# Fitting an antibody to a Wzt C-terminal domain protein

The target is a Wzt C-terminal domain-containing protein from Nitrospirota, possibly just one domain of it. Its site centres on a strand with a hydrophobic middle, an acidic residue at one end and a basic one at the other, flanked by loops.

Target sequence: MSDVVKPSVQAFLVCDQVIEDSVTKKKCLIGLFTHLQAVSFPFQHSQMGLYFCLTDAEGTYHFDIDLIYLNNEQLVCRATLPNIAIGDRLQISDFGINIPSLVFPAPGRYEFRLRMEGHLIAQKDFSVMQMPTHQTA

Starting antibody Fv: VH: EVQLLESGGGLVQPGGSLRLSCAASGFTFSDNKFSWVRQAPGKGLEWVSAITRSGNKTYYADSVKGRFTISRDNSKNTLYLQMNSLRAEDTAVYYCARIDLRITSGFDLWGRGTLVTVSS VL: QSVLTQPPSVSAAPGQKVTISCSGSSSNIGATLVSWYQQLPGTAPKLLIYDNNKRPSGIPDRFSGSKSGTSATLGITGLQTGDEADYYCGTFDFKLNAWVFGGGTKLTVL

This is the structural model for those sequences.
Amino acid sequence: MSDVVKPSVQAFLVCDQVIEDSVTKKKCLIGLFTHLQAVSFPFQHSQMGLYFCLTDAEGTYHFDIDLIYLNNEQLVCRATLPNIAIGDRLQISDFGINIPSLVFPAPGRYEFRLRMEGHLIAQKDFSVMQMPTHQTA
Amino acid sequence: EVQLLESGGGLVQPGGSLRLSCAASGFTFSDNKFSWVRQAPGKGLEWVSAITRSGNKTYYADSVKGRFTISRDNSKNTLYLQMNSLRAEDTAVYYCARIDLRITSGFDLWGRGTLVTVSS
Amino acid sequence: QSVLTQPPSVSAAPGQKVTISCSGSSSNIGATLVSWYQQLPGTAPKLLIYDNNKRPSGIPDRFSGSKSGTSATLGITGLQTGDEADYYCGTFDFKLNAWVFGGGTKLTVL
């Protein structure tokens, strides 16, 4: 963050999908969750949505989103965003990202980490649980 | 300068013990995960053991489980490998290696290695 | 036997292109990120590629990486005699809860 204005992160949320209303341009967060369930691992999940909201931003920013398996601190994957330009520090800016096809290699706790210019600015954890195969009614 | 430096290698008889040390400098040791990786003469790389940033969790290859113990002292910026019940197949150059999750998913810094020879 | 399978050797003339394959499984290459290491004779390994296809600072762009399914590939173009080395792929295996490497590929520049 040496040469850029450091924004304030107002929200960082994980869901199944982010969509944008074509008329109002408002973001819709579909399927907020605290955990996912899977029968087997590796678990290939078709899509996930990430939403973040910034204030007090001015400049062009480079963002990465890391997925960490917290049980052993192993980086599972990384998504790099296109550079984002914000011209007005008073503007509240929000961003929705759909990440296609994630693999969760094992049951446990996971964390998305939002990095700006290499520095961690937000994080959101959730669990991915093994579904019991013998508990169906 | 950012570096890792291993020490403690040498010649030891089967059944013997050695303790390897890895001194770190030029970076914040406590922010990093570490592994030991070994290479037998003329052979490939074999991961041996890993330790989390706080030292609260340790992991071992099946070939060394129960015989080797990885540890770290964050106040001394030093990683250790205690090797007990050594066997001929443990003969290798032992490297310490770092993962900096902010930069890479892989081992981005390696020491020069220390040779352990297990022979009668 | 290595968990990740690489050809034991490859060769090509200076200026040519070579690829080195790395075959794994759904618990390693199929699940997470792949890295590649260069080991020049008599030296420690050096990180060459991380996050499947990214280069650390100082690695020229004639080195490239890719991944498809449970396999990964290192590409080297514009071969130089200084590229003669052993090359290893590496990743984490979530079934073994362990890092795994390929057996290594010796590159000869003829």
């Amino acid at each position: 963050m040496s040469d850029v204005v450091k924004p304030s992160v107002q929200a960082f949320l994980v869901c199944d999908q982010v969509i944008e209303d074509s008329v109002t341009k408002k973001k819709c967060l579909i399927g907020l969750f605290t955990h996912l369930q899977a029968v087997s691992f590796p678990f290939q999940h078709s899509q996930m949505g990430l939403y973040f909201c910034l204030t007090d931003a001015e400049g062009t920013y480079h963002f990465d989103i890391d997925l960490i398996y917290l049980n052993n601190e192993q980086l599972v994957c990384r998504a790099t965003l296109p550079n984002i330009a914000i011209g007005d520090r008073l503007q509240i800016s929000d961003f929705g990202i759909n990440i296609p096809s994630l693999v969760f290699p094992a049951p446990g706790r996971y964390e998305f980490r939002l990095r700006m210019e290499g520095h961690l600015i937000a994080q959101k954890d959730f669990s991915v649980m093994q579904m019991p195969t013998h508990q169906t009614a | 300068e950012v570096q890792l430096l291993e020490s403690g290698g040498g010649l030891v008889q089967p059944g013997g013990s050695l303790r390897l040390s890895c001194a770190a400098s030029g970076f914040t040791f406590s922010d990093n995960k570490f592994s030991w990786v070994r290479q037998a003469p003329g052979k490939g790389l074999e991961w041996v053991s890993a330790i989390t940033r706080s030292g609260n969790k340790t992991y071992y290859a099946d070939s060394v489980k129960g015989r080797f113990t990885i540890s770290r002292d964050n106040s001394k910026n030093t990683l250790y490998l205690q090797m007990n019940s050594l066997r001929a197949e443990d003969t290798a150059v032992y490297y310490c290696a770092r993962i900096d999750l902010r930069i890479t998913s892989g081992f981005d810094l390696w020491g020069r290695g220390t040779l352990v020879t297990v022979s009668s | 036997q290595s968990v990740l399978t690489q050809p034991p050797s490859v060769s090509a003339a200076p200026g040519q292109k070579v690829t080195i394959s790395c075959s794994g499984s759904s618990s390693n290459i199929g699940a997470t990120l792949v890295s590649w290491y260069q080991q020049l004779p008599g030296t420690a390994p050096k990180l060459l590629i991380y996050d499947n296809n990214k280069r650390p600072s100082g690695i020229p762009d004639r080195f490239s990486g890719s991944k498809s399914g449970t396999s990964a590939t290192l590409g080297i173009t514009g071969l130089q005699t200084g590229d003669e080395a052993d090359y290893y792929c590496g990743t984490f295996d979530f079934k073994l809860n362990a890092w795994v490497f390929g057996g290594g590929t010796k590159l000869t520049v003829l």

H: and L: mark the antibody's heavy and light chains, target residues have no prefix, and numbering is sequential along each chain. All structures here are computed, so every effect on binding is a prediction, not a measurement.

Initially, heavy-chain loops meet Glu73 and Arg78, while light-chain loops cover Gln74 through Cys77. Each mutant is built on and compared with the working design, the best so far.

## Around Glu73 and Gln74

What does L:Ala31Gln/L:Phe94Leu do?

Prediction: A large loss. L:Phe94 originally rests against Tyr69, Gln74, Pro105 and Ala106, while L:Ala31 grazes the target nearby. The mutant cannot be placed reliably. Leucine may be too small for this patch, but glutamine could share the blame.

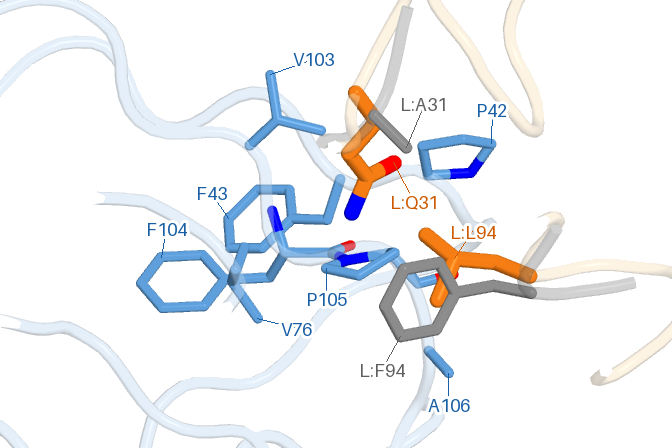
L:Ala31Gln/L:Phe94Leu overlaid on the earlier pose near Val76, Val103 and Pro105, with old side chains gray, new ones orange and target residues blue. Dashes in these pictures mark polar contacts in a single prediction; the text counts only contacts that most of the models share.

How does H:Thr52Lys fare?

Prediction: Neutral. Lysine keeps threonine's packing against Glu73 and adds a salt bridge, but H:Lys33 and H:Arg53 lose hydrogen bonds, perhaps cancelling the benefit. Threonine stays.

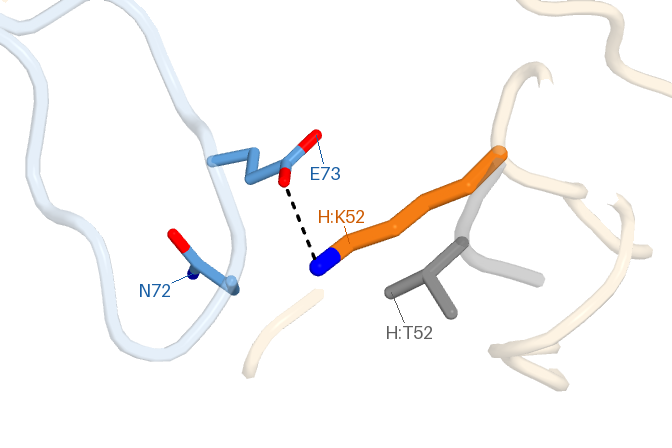
H:Thr52Lys beside Asn72 and Glu73.

What about L:Phe92Gln?

Prediction: It is expected to hurt badly. The phenylalanine lies against Gln74, and with glutamine no dependable pose emerges. A flexible amide probably replaces the ring's broad surface poorly.

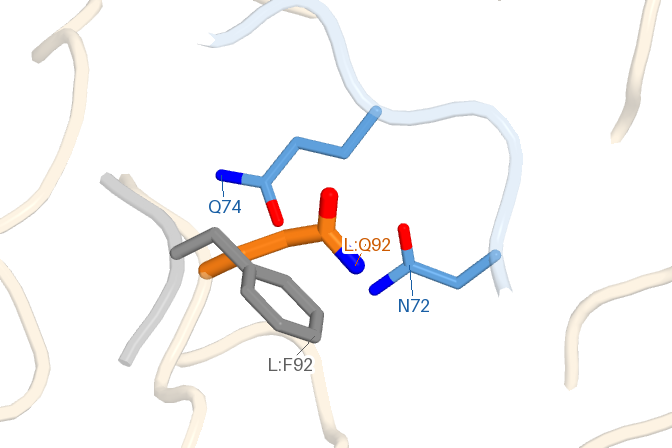
L:Phe92Gln beside Asn72 and Gln74.

What follows from H:Lys33Arg/H:Leu101Ile?

Prediction: A gain, and both substitutions enter the working design. Arginine keeps the hydrogen bond to Glu73's backbone but drops the one to Asn72, and isoleucine retains the backbone bond to Arg78. Both stop packing against Glu73, so the contacts do not explain the improvement.

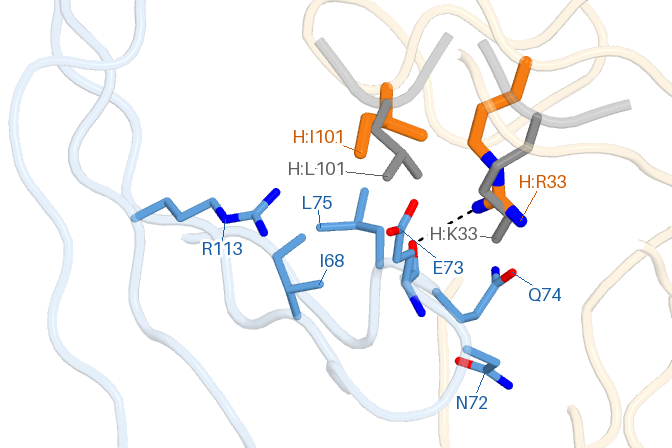
H:Lys33Arg/H:Leu101Ile near Asn72, Glu73 and Leu75.

How does L:Phe92Val compare?

Prediction: Modelled affinity is far lower. The ring that lay against Gln74 is gone, and the pose becomes uncertain. Hydrophobicity alone seems insufficient here without phenylalanine's size or shape.

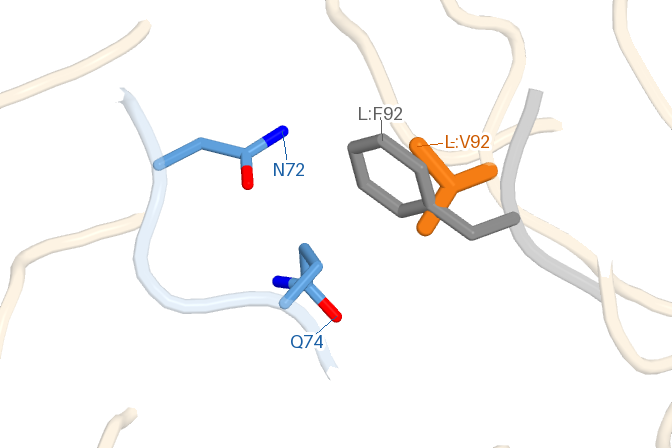
L:Phe92Val beside Asn72 and Gln74.

## The central strand and its neighbouring loops

What happens with H:Thr104Gln/L:Gly30Ala/L:Thr32Met/L:Trp99Thr?

Prediction: Strongly deleterious, with no trustworthy pose. L:Thr32 hydrogen-bonds to the backbone of Leu75 and Val76, whereas the other original residues only brush the target. Losing its hydroxyl is a plausible cause, though not an isolated one.

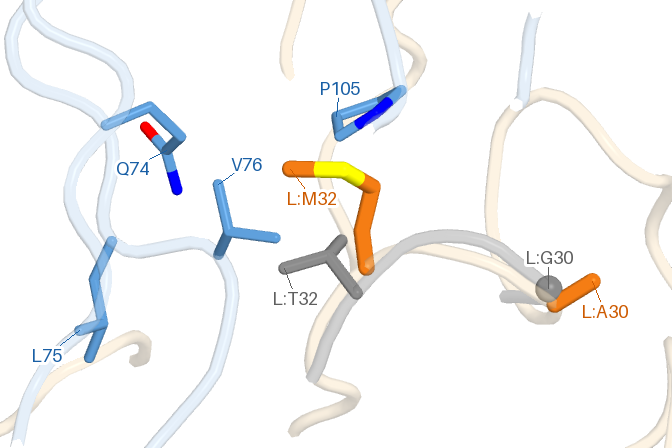
L:Gly30Ala/L:Thr32Met overlaid on the earlier pose near Leu75, Val76 and Pro105.

What is the effect of L:Ser27Phe?

Prediction: It is expected to help, and is carried forward. Serine scarcely reaches Pro42, but phenylalanine packs against both Phe41 and Pro42. Covering this nonpolar loop apparently outweighs the lost contact between L:Leu33 and Val76.

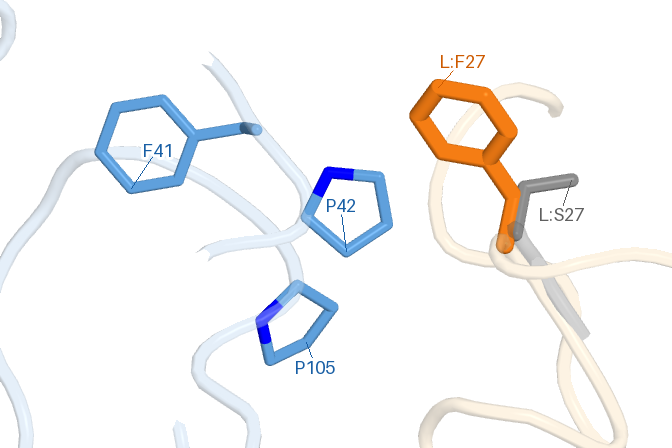
L:Ser27Phe with Phe41, Pro42 and Pro105.

## The Arg78 and Arg115 side

Where does H:Tyr59His/H:Ile101Glu/H:Ser105Leu/L:Trp99Ser lead?

Prediction: To a large loss. Beforehand, H:Tyr59 packs against Asn72, H:Ile101 bonds to Arg78 through its backbone, and the others make marginal contact. The mutant has no reliable pose, leaving the cause unresolved.

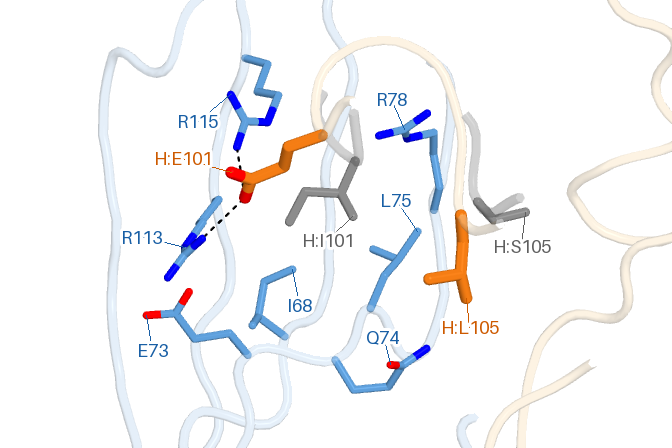
H:Ile101Glu/H:Ser105Leu near Glu73, Leu75 and Arg78.

How about H:Arg33Val/H:Arg102Trp/L:Gly30Met/L:Ala31Val?

Prediction: Computed affinity falls sharply. Tryptophan trades packing against Arg115 for Arg113 and Leu120, and L:Val31 adds contact with Pro42 and Val103. However, H:Val33 loses the hydrogen bond to Glu73's backbone, as does L:Thr32 to Val76's. Extra nonpolar contact seems poor compensation.

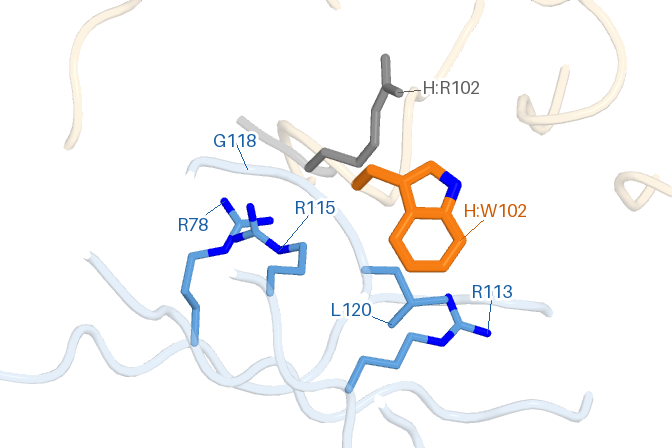
H:Arg102Trp among Arg113, Arg115 and Leu120.

What does H:Arg102Gly do alone?

Prediction: Little changes, and it is not adopted here. Arginine packs against Arg115 despite their like charges, while glycine offers a backbone hydrogen bond instead. Lost packing and better polar interactions may balance.

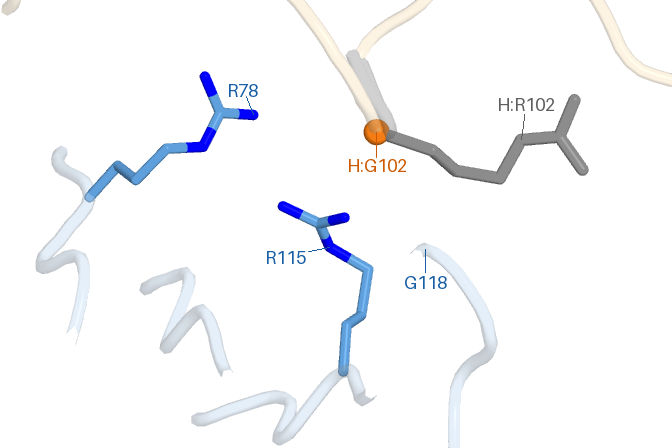
H:Arg102Gly near Arg78, Arg115 and Gly118.

## From Leu75 to Arg78

How does H:Ile103Val/L:Thr32Asn perform?

Prediction: Strongly deleterious. H:Val103 preserves the backbone bond to Arg78, but L:Asn32 only skims the strand, losing threonine's bonds to Leu75 and Val76. That makes the light-chain substitution the likelier cause: hydrogen bonds need suitable geometry as well as polarity.

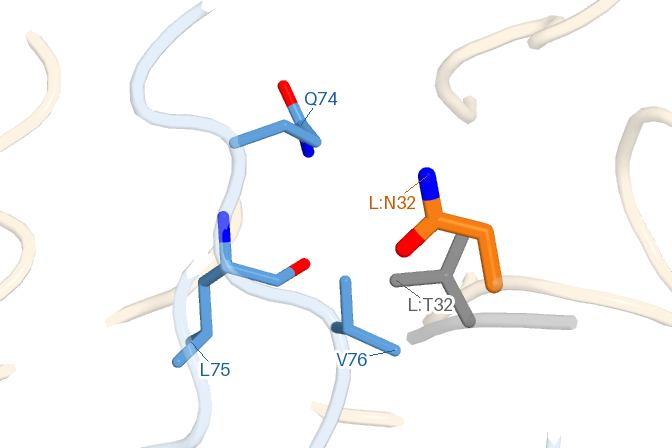
L:Thr32Asn beside Gln74, Leu75 and Val76.

What comes of H:Ile103Lys/L:Phe27Ser/L:Leu33Phe/L:Trp99Glu?

Prediction: A large loss. L:Phe33 still covers Leu75 and Cys77, and L:Glu99 gains a hydrogen bond to Gln74. But the bonds from H:103 to Arg78 and L:Thr32 to Val76 disappear. L:Ser27 also gives up Phe41 and Pro42, which probably contributes, given the earlier benefit of phenylalanine.

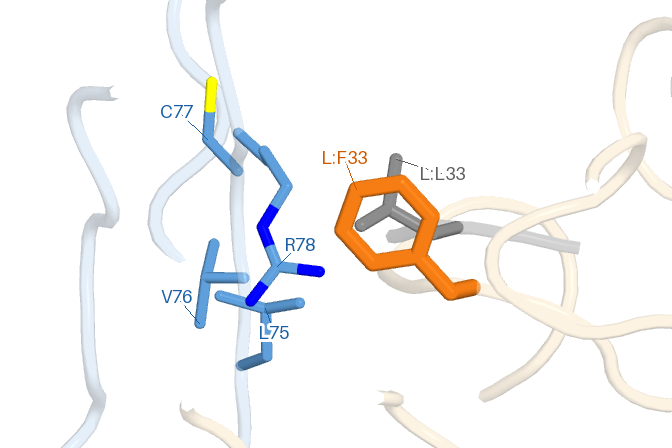
L:Leu33Phe near Leu75, Val76 and Cys77.

And H:Thr52Asn/H:Arg102Gly/H:Ile103Lys/H:Thr104Tyr?

Prediction: Expected affinity is higher, and this becomes the working design. All the new residues touch the target only lightly. The backbone bond from H:103 to Arg78 goes, as does the like-charge pairing with Arg115, while H:Ile101 now packs against Leu75. The loop may sit better overall, but no single substitution can take credit.

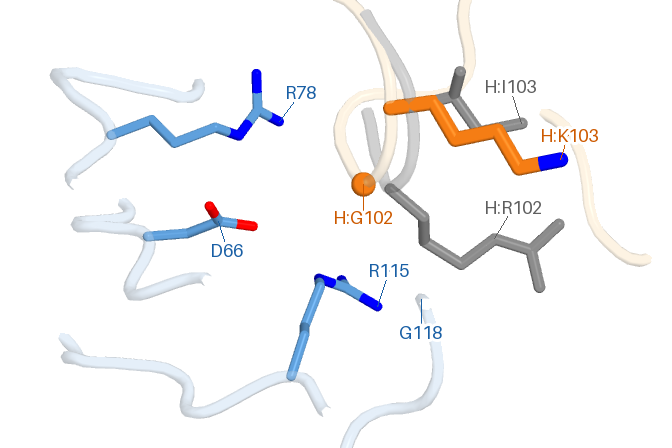
H:Arg102Gly/H:Ile103Lys near Asp66, Arg78 and Arg115.

What does H:Ile101Leu/H:Tyr104Thr/L:Phe92Val/L:Leu96Ile bring?

Prediction: It is expected to hurt. Both heavy-chain positions lose touch with Leu75. L:Val92 still meets Gln74 but misses Asn72, which phenylalanine now reaches, and L:96 makes no lasting contact either way. Thinner packing is a reasonable explanation.

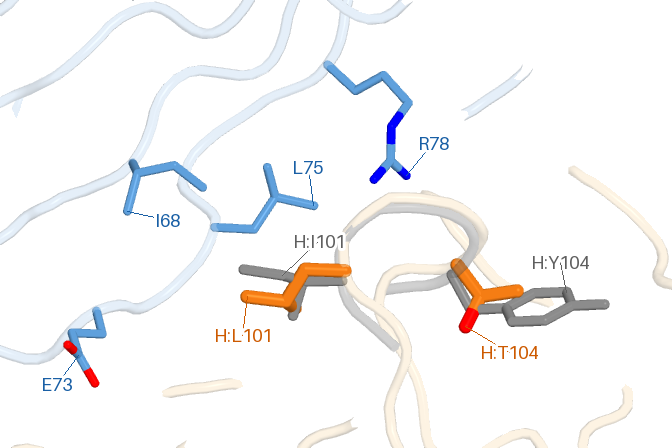
H:Ile101Leu/H:Tyr104Thr near Glu73, Leu75 and Arg78.

## The second binding loop of each chain

What is the result of L:Asn53Ser?

Prediction: Neutral, so asparagine stays. Neither side chain engages the target consistently, although L:Phe27 loses its Phe41 contact in this model.

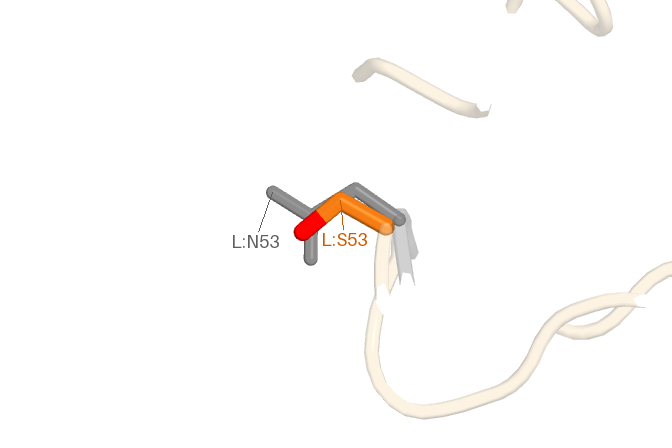
L:Asn53Ser, with no target residue close enough to draw.

How does H:Tyr59Ile/H:Tyr104Trp/L:Leu33Val/L:Asp51Glu fare?

Prediction: Modelled affinity is much lower. L:Glu51 maintains the Arg78 salt bridge, but both heavy-chain positions lose their light contacts. The shorter L:Val33 no longer packs against Leu75 and Cys77, and hydrogen bonds from L:Thr32 to Val76 and L:Lys54 to Thr80 vanish. A looser fit along the strand may be responsible.

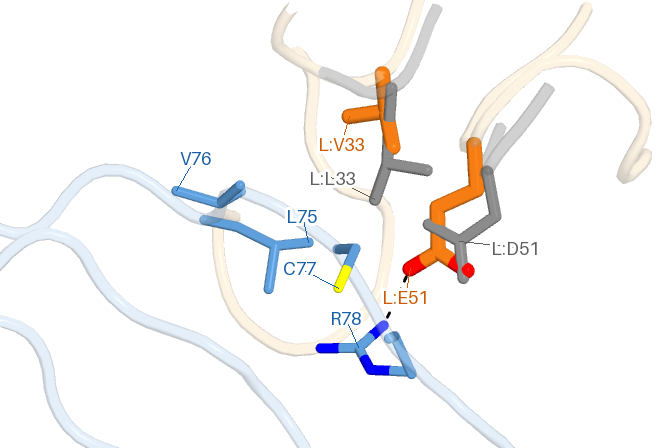
L:Leu33Val/L:Asp51Glu beside Leu75, Cys77 and Arg78.

What about H:Tyr59Trp?

Prediction: Essentially no change. Tryptophan packs against Asn72, which tyrosine only grazes, but the added contact brings no evident advantage. Tyrosine is retained.

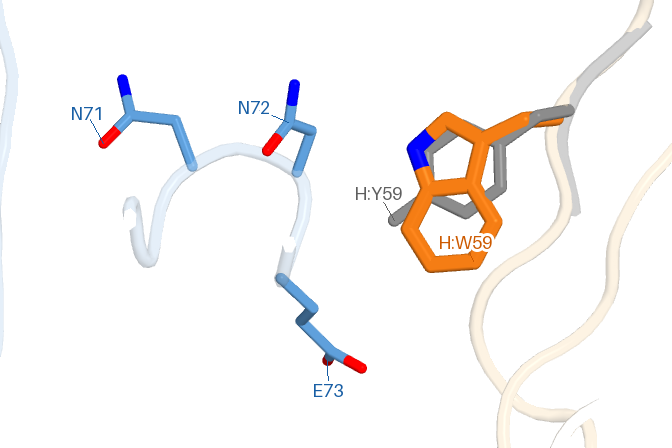
H:Tyr59Trp near Asn71, Asn72 and Glu73.

## The whole interface

The best design carries H:Lys33Arg/H:Thr52Asn/H:Leu101Ile/H:Arg102Gly/H:Ile103Lys/H:Thr104Tyr/L:Ser27Phe. It is a large predicted gain over the start, with a confidently modelled interface.

Final sequence: VH: EVQLLESGGGLVQPGGSLRLSCAASGFTFSDNRFSWVRQAPGKGLEWVSAINRSGNKTYYADSVKGRFTISRDNSKNTLYLQMNSLRAEDTAVYYCARIDIGKYSGFDLWGRGTLVTVSS VL: QSVLTQPPSVSAAPGQKVTISCSGSSFNIGATLVSWYQQLPGTAPKLLIYDNNKRPSGIPDRFSGSKSGTSATLGITGLQTGDEADYYCGTFDFKLNAWVFGGGTKLTVL

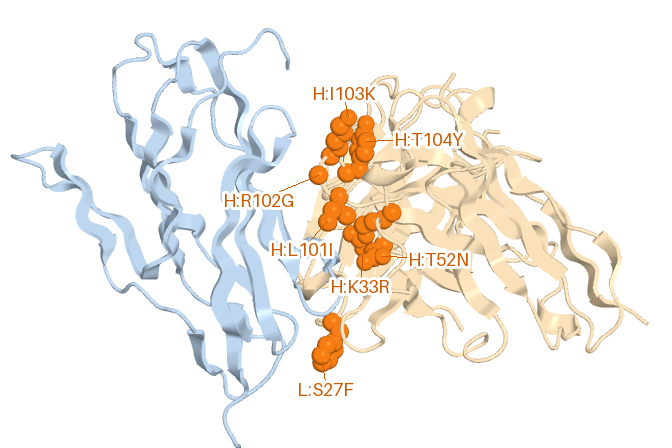
The final complex, with the target pale blue, the antibody pale orange and side chains that differ from the start as orange spheres.

The predictions favor a binder that hydrogen-bonds along the central strand and covers its hydrophobic middle. Threonine at L:32 bonds to the backbone of Leu75 and Val76, arginine at H:33 to that of Glu73, and the backbone of H:Ile101 to Arg78. The aliphatic H:Ile101 and L:Leu33 cover Leu75, with the latter also reaching Cys77. Complementary charges sit at either end, H:Lys57 with Glu73 and L:Asp51 with Arg78.

They also favor aromatic rings at L:92 against Gln74 and at L:27 against Phe41 and Pro42, both supported by single substitutions. Evidence for keeping L:Phe94, L:Thr32 and L:Leu33 comes only from combined changes, while H:52, H:59, H:102 and L:53 tolerate at least some variation. The models argue against shrinking the light-chain phenylalanines, replacing L:Thr32, or trading hydrogen bonds to the strand for extra bulk.